# Single mutations in a nanobody against a Ner DNA-binding domain

The site on this target mixes greasy and charged chemistry. Leucine, valine and methionine side chains lie among arginines and glutamates, on a surface made mostly of helices with short stretches of loop. A binder has to cover the nonpolar groups without stranding the neighboring charges away from water or a partner.

The target is a Ner winged helix-turn-helix DNA-binding domain-containing protein from Pseudoxanthomonas, possibly one domain of the full protein, and the binder is a nanobody (VHH). All structures and binding effects described here are computed, and none is measured.

Target sequence: MTGTREQHEVIKMRLRLVGSSLACIARELGIQPTTVTATSQGKRRSRRIEQAIARKLGCTPQSLWPGRYVEASAEGDPP

Starting nanobody: QVQLVESGGRLVQTGGSLRLSCAASGDTSNVQNMGWFRQAPGKEREFVAAIRLSSGRTYYADSVAGRFTISRDNAKNTVALQMNSLKPEDTAIYYCAAFGTGPSGTPSDYWGQGTQVTVSS

Residues are numbered sequentially along each chain, not by an antibody scheme. Each design is one mutation of the incumbent, the best design so far, and is compared with it.

In the starting model, the nanobody's CDR1, CDR2 and framework Phe47 gather around target Met13, Arg16, Leu17 and Val18. CDR3 extends from target Val10 and Arg14 across to Cys59, Ser63 and Leu64. Framework Glu44 and Arg45 form salt bridges with target Arg5 and Glu6, respectively.

## 1. Y59W

Y59W, in CDR2, is predicted to be strongly deleterious. The binder's Tyr59 packs against target Met13 and Arg16, where a ring can cover both the methionine and the aliphatic stem of the arginine. With tryptophan, the complex cannot be modelled with confidence. The larger indole may not fit, although there is no reliable structure to confirm this.

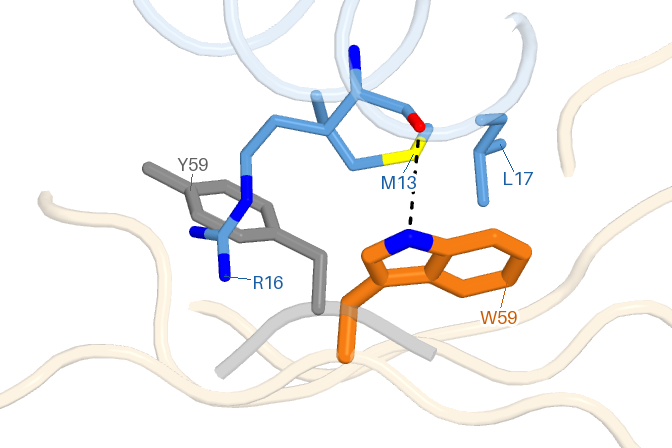
Y59W is shown near target Met13, Arg16 and Leu17, with the old side chain gray, the new one orange and the target's residues blue. Each close-up shows one of several predicted models, with close polar atoms joined by dashes; the text goes by what most predictions agree on, which may be fewer bonds.

## 2. Y59S

Serine at the same position, Y59S, is computed to be highly unfavorable. Ser59 gives up the packing on target Met13 and only grazes Arg16 and Leu17. Since serine retains a hydroxyl but has no ring, the tyrosine's value probably lies in its size and shape.

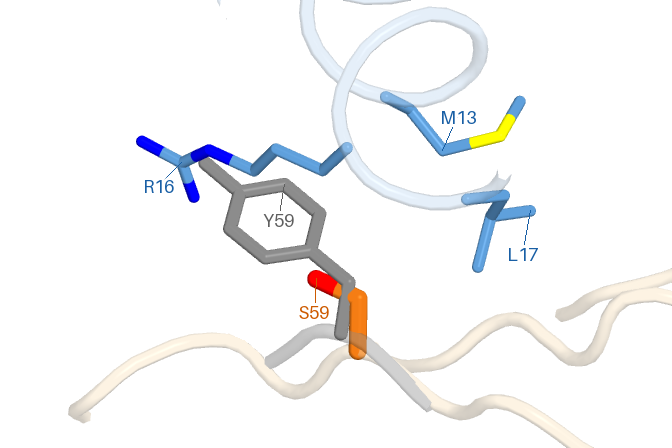
Y59S is shown with target Met13, Arg16 and Leu17.

## 3. A50V

The CDR2 mutation A50V is predicted to impair binding severely. Ala50 rests on target Met13, and valine reaches Leu17 as well. Binder Glu44, Arg45 and Phe99 add packing on target Arg5, Glu6 and Arg14, respectively. However, binder Arg52 and Arg57 lose Leu17, and Tyr59 loses Met13. The branched side chain seems to act as a wedge, making its own contact at the expense of its neighbors.

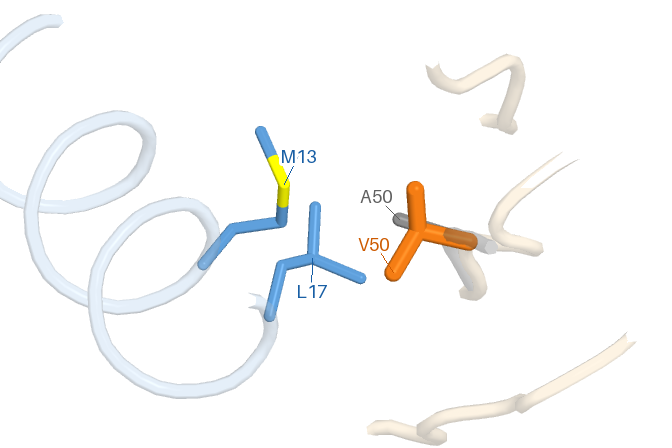
A50V is shown beside target Met13 and Leu17.

## 4. F99K

F99K, in CDR3, is computed to be very unfavorable. Phe99 lies on target Val10 and Met13, whereas the lysine variant yields no trustworthy binding arrangement. A likely reason is that a broad nonpolar ring is exchanged for a thin, charged chain, on a hydrophobic patch next to the target's positive Arg14.

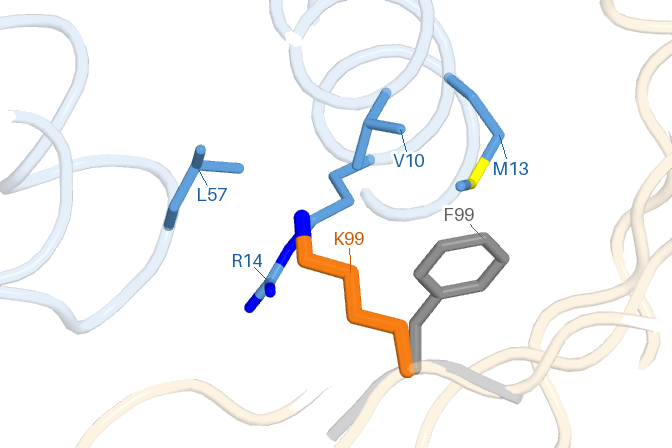
F99K, laid onto the incumbent's pose, is shown with target Val10, Met13, Arg14 and Leu57.

## 5. N33G

The CDR1 mutation N33G is predicted to be strongly deleterious. Asn33 packs on target Leu17; glycine hardly reaches it, and the nanobody shifts. Binder Phe37 and Phe47 pick up target Met13 and Arg16, respectively, and Arg52 hydrogen-bonds to the Leu17 backbone. Binder Arg57 loses Leu17, Tyr59 loses Met13, and Thr101 loses its hydrogen bond to target Arg14. Asn33 thus appears to help position the surrounding interface.

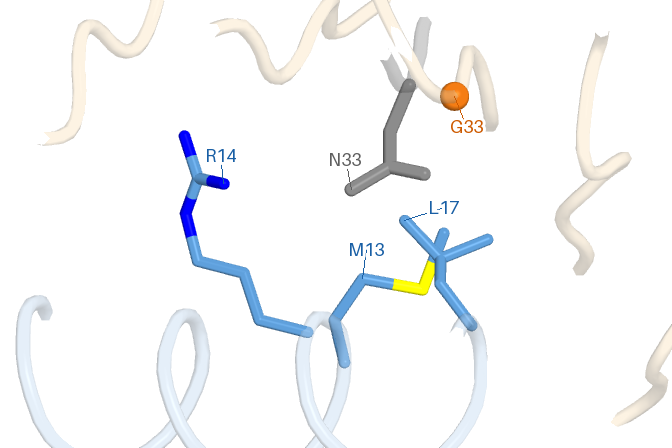
N33G is shown near target Met13, Arg14 and Leu17.

## 6. R57Y

R57Y, in CDR2, is predicted to impair binding. The binder's Arg57 packs on target Leu17, and tyrosine does the same. Target Arg14 even gains a hydrogen bond from the backbone of binder Gly100 and a salt bridge with Asp109. These contacts do not explain the decline.

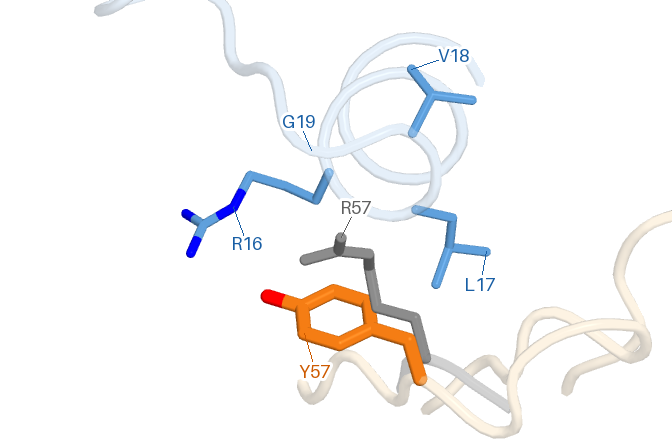
R57Y is shown with target Arg16, Leu17, Val18 and Gly19.

## 7. N33Y

For N33Y, the computed effect is highly unfavorable. The asparagine's contact with target Leu17 gives way to a complex with no dependable pose. Tyrosine may be too bulky for a position that shares this leucine with several CDR2 side chains. Together with glycine, it suggests a narrow tolerance for size.

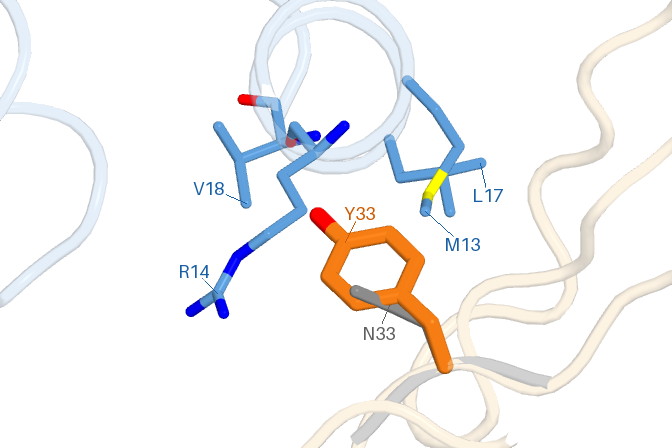
N33Y, superimposed on the incumbent's pose, is shown with target Met13, Arg14, Leu17 and Val18.

## 8. R57K

R57K is predicted to be deleterious. Lysine preserves both the positive charge and the packing on target Leu17. Across the interface, though, binder Gly105 loses its backbone hydrogen bond to target Ser63, and Pro107 comes off target Leu64. The link to these CDR3 changes is unclear, but charge alone does not seem to account for the preference for arginine.

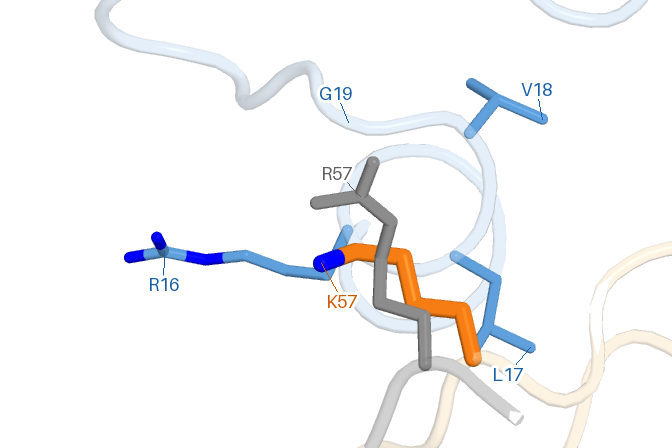
R57K is shown alongside target Arg16, Leu17, Val18 and Gly19.

## 9. N33A

N33A is predicted to impair binding substantially. Alanine still packs on target Leu17. Binder Arg52 gains a hydrogen bond to that leucine's backbone, while Phe99 and the Gly100 backbone engage target Arg14. Yet the losses seen with glycine recur: binder Arg57 leaves Leu17, Tyr59 leaves Met13, and Thr101 no longer bonds to Arg14. Touching the leucine is apparently not enough, and asparagine's size or amide may keep its neighbors in register.

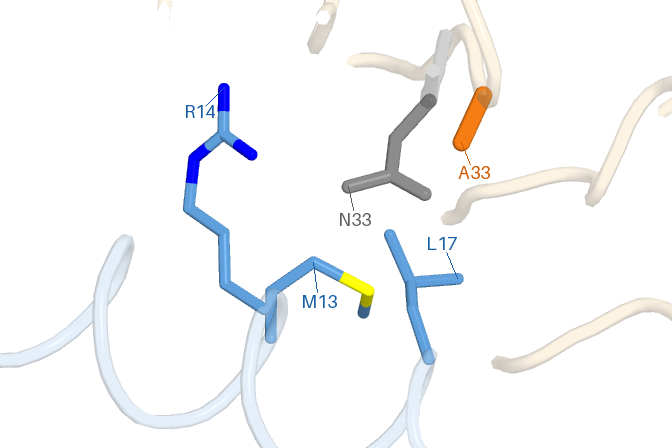
N33A is shown with target Met13, Arg14 and Leu17.

## 10. T101V

The CDR3 mutation T101V is predicted to be beneficial. Thr101 hydrogen-bonds to target Arg14; valine, of nearly the same shape but with a methyl in place of the hydroxyl, packs on target Cys59 instead. Arg14 now bonds to the backbones of binder Gly100 and Ser108, and binder Gly105 makes a backbone-to-backbone hydrogen bond with target Thr60.

A compact nonpolar group plausibly seats the loop against the cysteine, leaving main-chain carbonyls to satisfy the arginine. T101V is carried forward in the new incumbent.

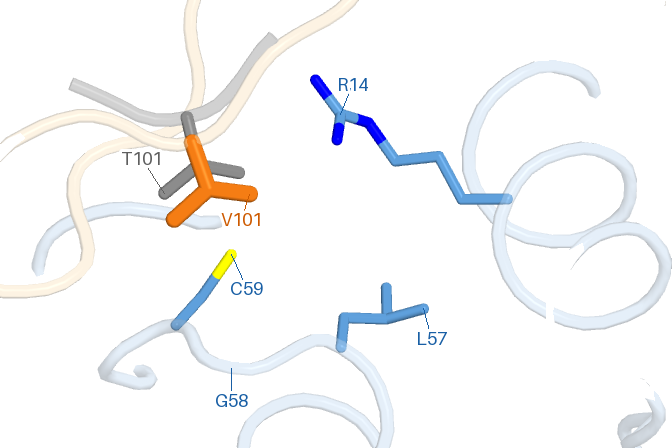
T101V is shown near target Arg14, Leu57, Gly58 and Cys59.

## 11. P107A

P107A, also in CDR3, is predicted to improve binding. Alanine keeps the proline's packing on target Cys59, Ser63 and Leu64 and adds a backbone hydrogen bond to Ser63. Proline has no amide hydrogen to donate and restricts the main chain, so either a freed NH or a relaxed loop could account for the new bond. The incumbent now carries T101V and P107A.

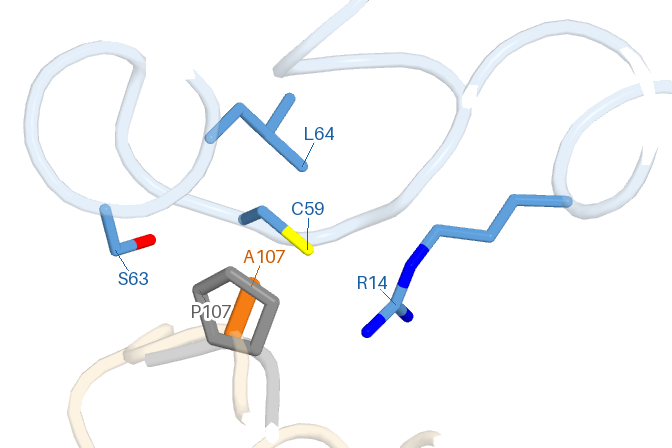
P107A is shown with target Arg14, Cys59, Ser63 and Leu64.

## 12. F99P

F99P is computed to be strongly unfavorable. Proline still meets target Val10 and Met13 and also touches Arg14. Binder Phe37 gains Met13 and Ala50 gains Leu17, while Trp111 loses target Glu6. Given the lysine result, the position seems to need a broad ring, beyond mere nonpolar contact. Proline may also distort the base of CDR3.

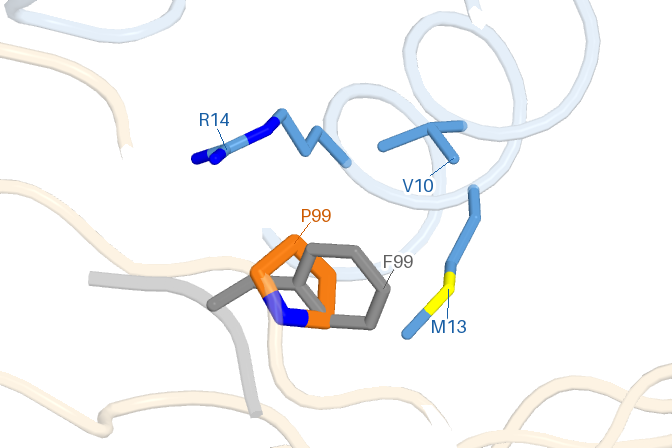
F99P is shown beside target Val10, Met13 and Arg14.

## 13. R57E

R57E is predicted to impair binding. Glutamate gives up the packing on target Leu17 and only brushes that residue and Arg16, forming no salt bridge despite its opposite charge. With tyrosine and lysine also disfavored, arginine's particular combination of length and flat guanidinium may be what suits this position.

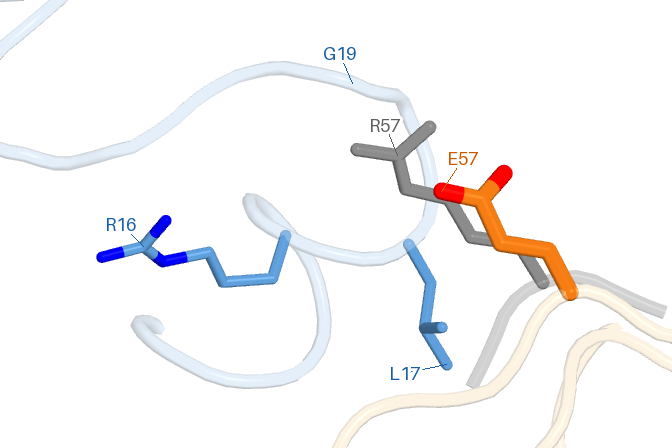
R57E is shown with target Arg16, Leu17 and Gly19.

## 14. Y59R

The predicted effect of Y59R is severely deleterious. The new arginine packs on target Arg16 and Leu17, but abandons Met13 and brings its positive charge close to that of Arg16. Repulsion probably compounds the loss of the tyrosine ring, which none of the replacements tried here makes up for.

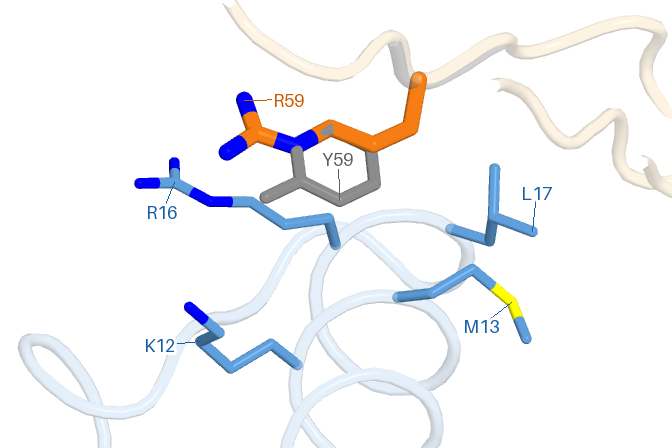
Y59R is shown near target Lys12, Met13, Arg16 and Leu17.

## 15. V101W

V101W is computed to be highly unfavorable. Tryptophan packs on target Cys59 as valine does, but the rest of the loop loses its grip. Binder Ala107 leaves Cys59, and the backbone hydrogen bonds from Gly105 to target Thr60 and from Ser108 to target Arg14 disappear. The indole probably props CDR3 away from the surface, so the preference here appears to be for a side chain that is both nonpolar and small.

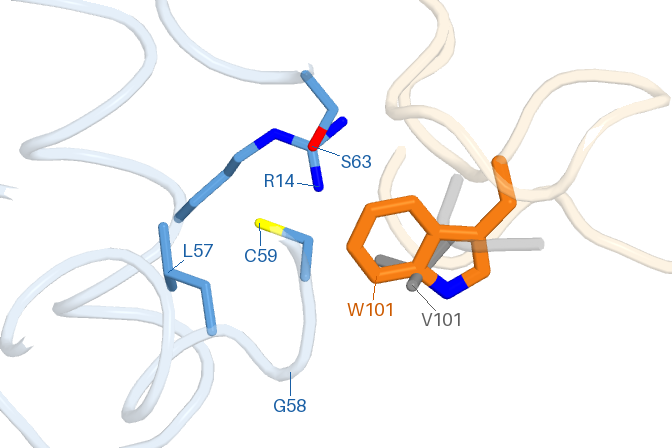
V101W is shown with target Arg14, Leu57, Gly58, Cys59 and Ser63.

## 16. T106N

T106N, in CDR3, is predicted to be neutral. Thr106 only skims target Ser63, and asparagine makes similarly marginal contact with Thr60 and Ser63. One polar group replaces another at what seems to be the edge of the interface. The incumbent keeps threonine.

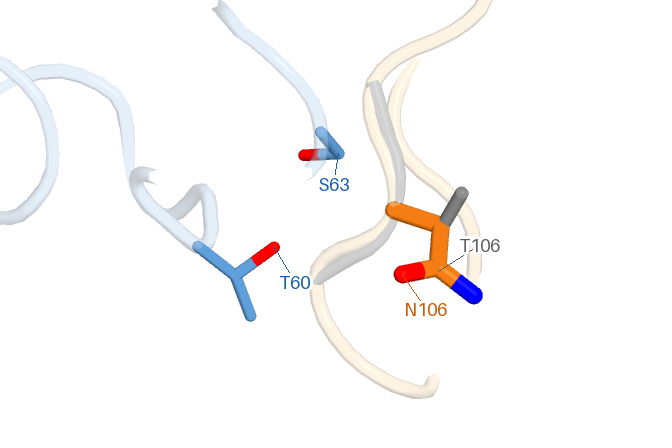
T106N is shown beside target Thr60 and Ser63.

## 17. R52W

The CDR2 mutation R52W is predicted to impair binding greatly. In the incumbent, Arg52 packs on target Leu17; tryptophan keeps that contact and extends to Val18. An indole on aliphatic residues looks like a good match, and the contacts offer no explanation for the loss. The arginine's flexibility or charge may matter.

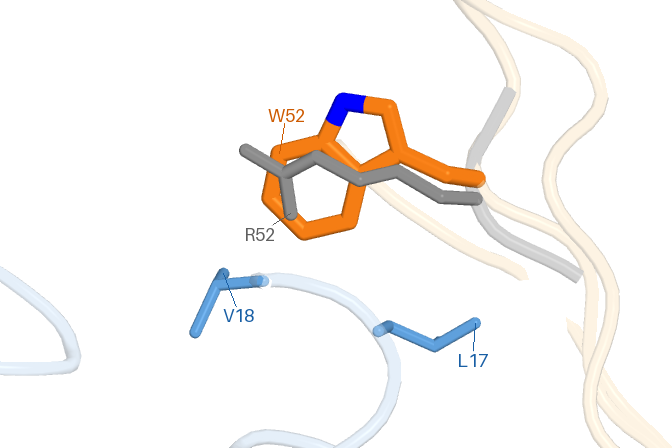
R52W is shown with target Leu17 and Val18.

## 18. T106I

With T106I, predicted binding is essentially unchanged. Isoleucine turns the threonine's glancing contact with target Ser63 into proper packing, but a hydrocarbon presumably gains little from a small polar partner. The position tolerates both polar and nonpolar replacements, and the mutation is not retained.

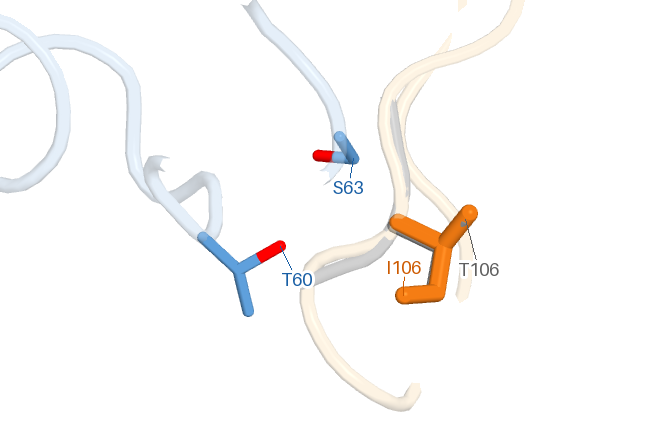
T106I is shown near target Thr60 and Ser63.

## 19. I51L

I51L, in CDR2, is computed to be neutral. Isoleucine and leucine alike make only faint contact with target Leu17. This side chain probably faces the nanobody's own core, so exchanging isomers changes little that the target encounters. Ile51 stays.

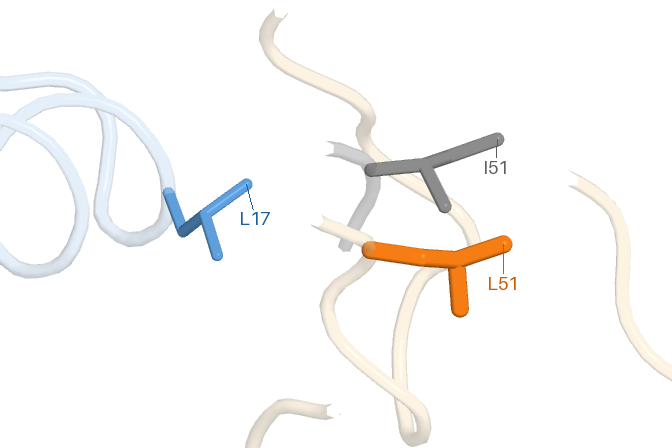
I51L is shown with target Leu17.

## The resulting nanobody

The best design overall is design 11, which carries T101V and P107A. Its interface is modelled with confidence, and it is predicted to bind far better than the starting nanobody.

Final sequence: QVQLVESGGRLVQTGGSLRLSCAASGDTSNVQNMGWFRQAPGKEREFVAAIRLSSGRTYYADSVAGRFTISRDNAKNTVALQMNSLKPEDTAIYYCAAFGVGPSGTASDYWGQGTQVTVSS

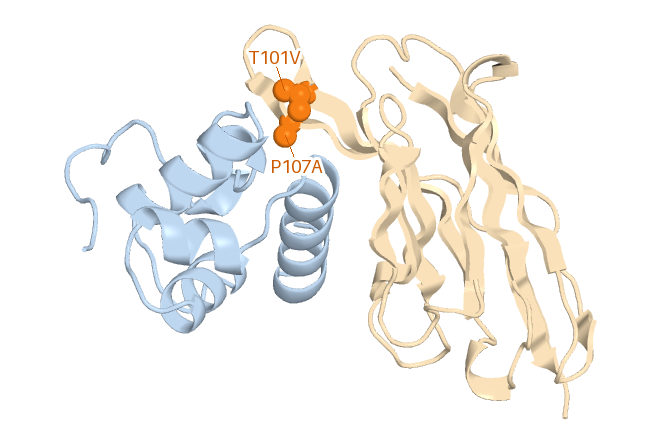
The whole final complex is shown with the target pale blue, the binder pale orange and the side chains that differ from the start as orange spheres.

## What the target wants from a binder

Around target Val10, Met13, Arg16 and Leu17, the predictions favor a close fit from the original residues: rings at binder Phe99 and Tyr59, a small Ala50, a mid-sized Asn33, and arginines at 52 and 57. In the final model, framework Phe37 and Phe47 add cover on target Val10 and Met13, while Arg45 and Trp111 engage target Glu6. These framework positions are not tested by mutation.

Near target Cys59, Thr60, Ser63 and Leu64, the predictions favor compact nonpolar side chains, valine at binder 101 and alanine at 107. These appear to let the CDR3 backbone approach and hydrogen-bond to Thr60 and Ser63. Target Arg14 is met by the backbones of binder Gly100 and Ser108 and by a salt bridge with Asp109. Binder positions 51 and 106 are indifferent to the changes tried.

The predictions disfavor extra bulk at binder positions 33, 50, 52, 59 and 101, smaller residues at 33, 59 and 99, and positive charge at 59 or 99. They also caution against judging a mutation by its own new contacts, since a side chain that touches more of this target can displace neighbors that matter more.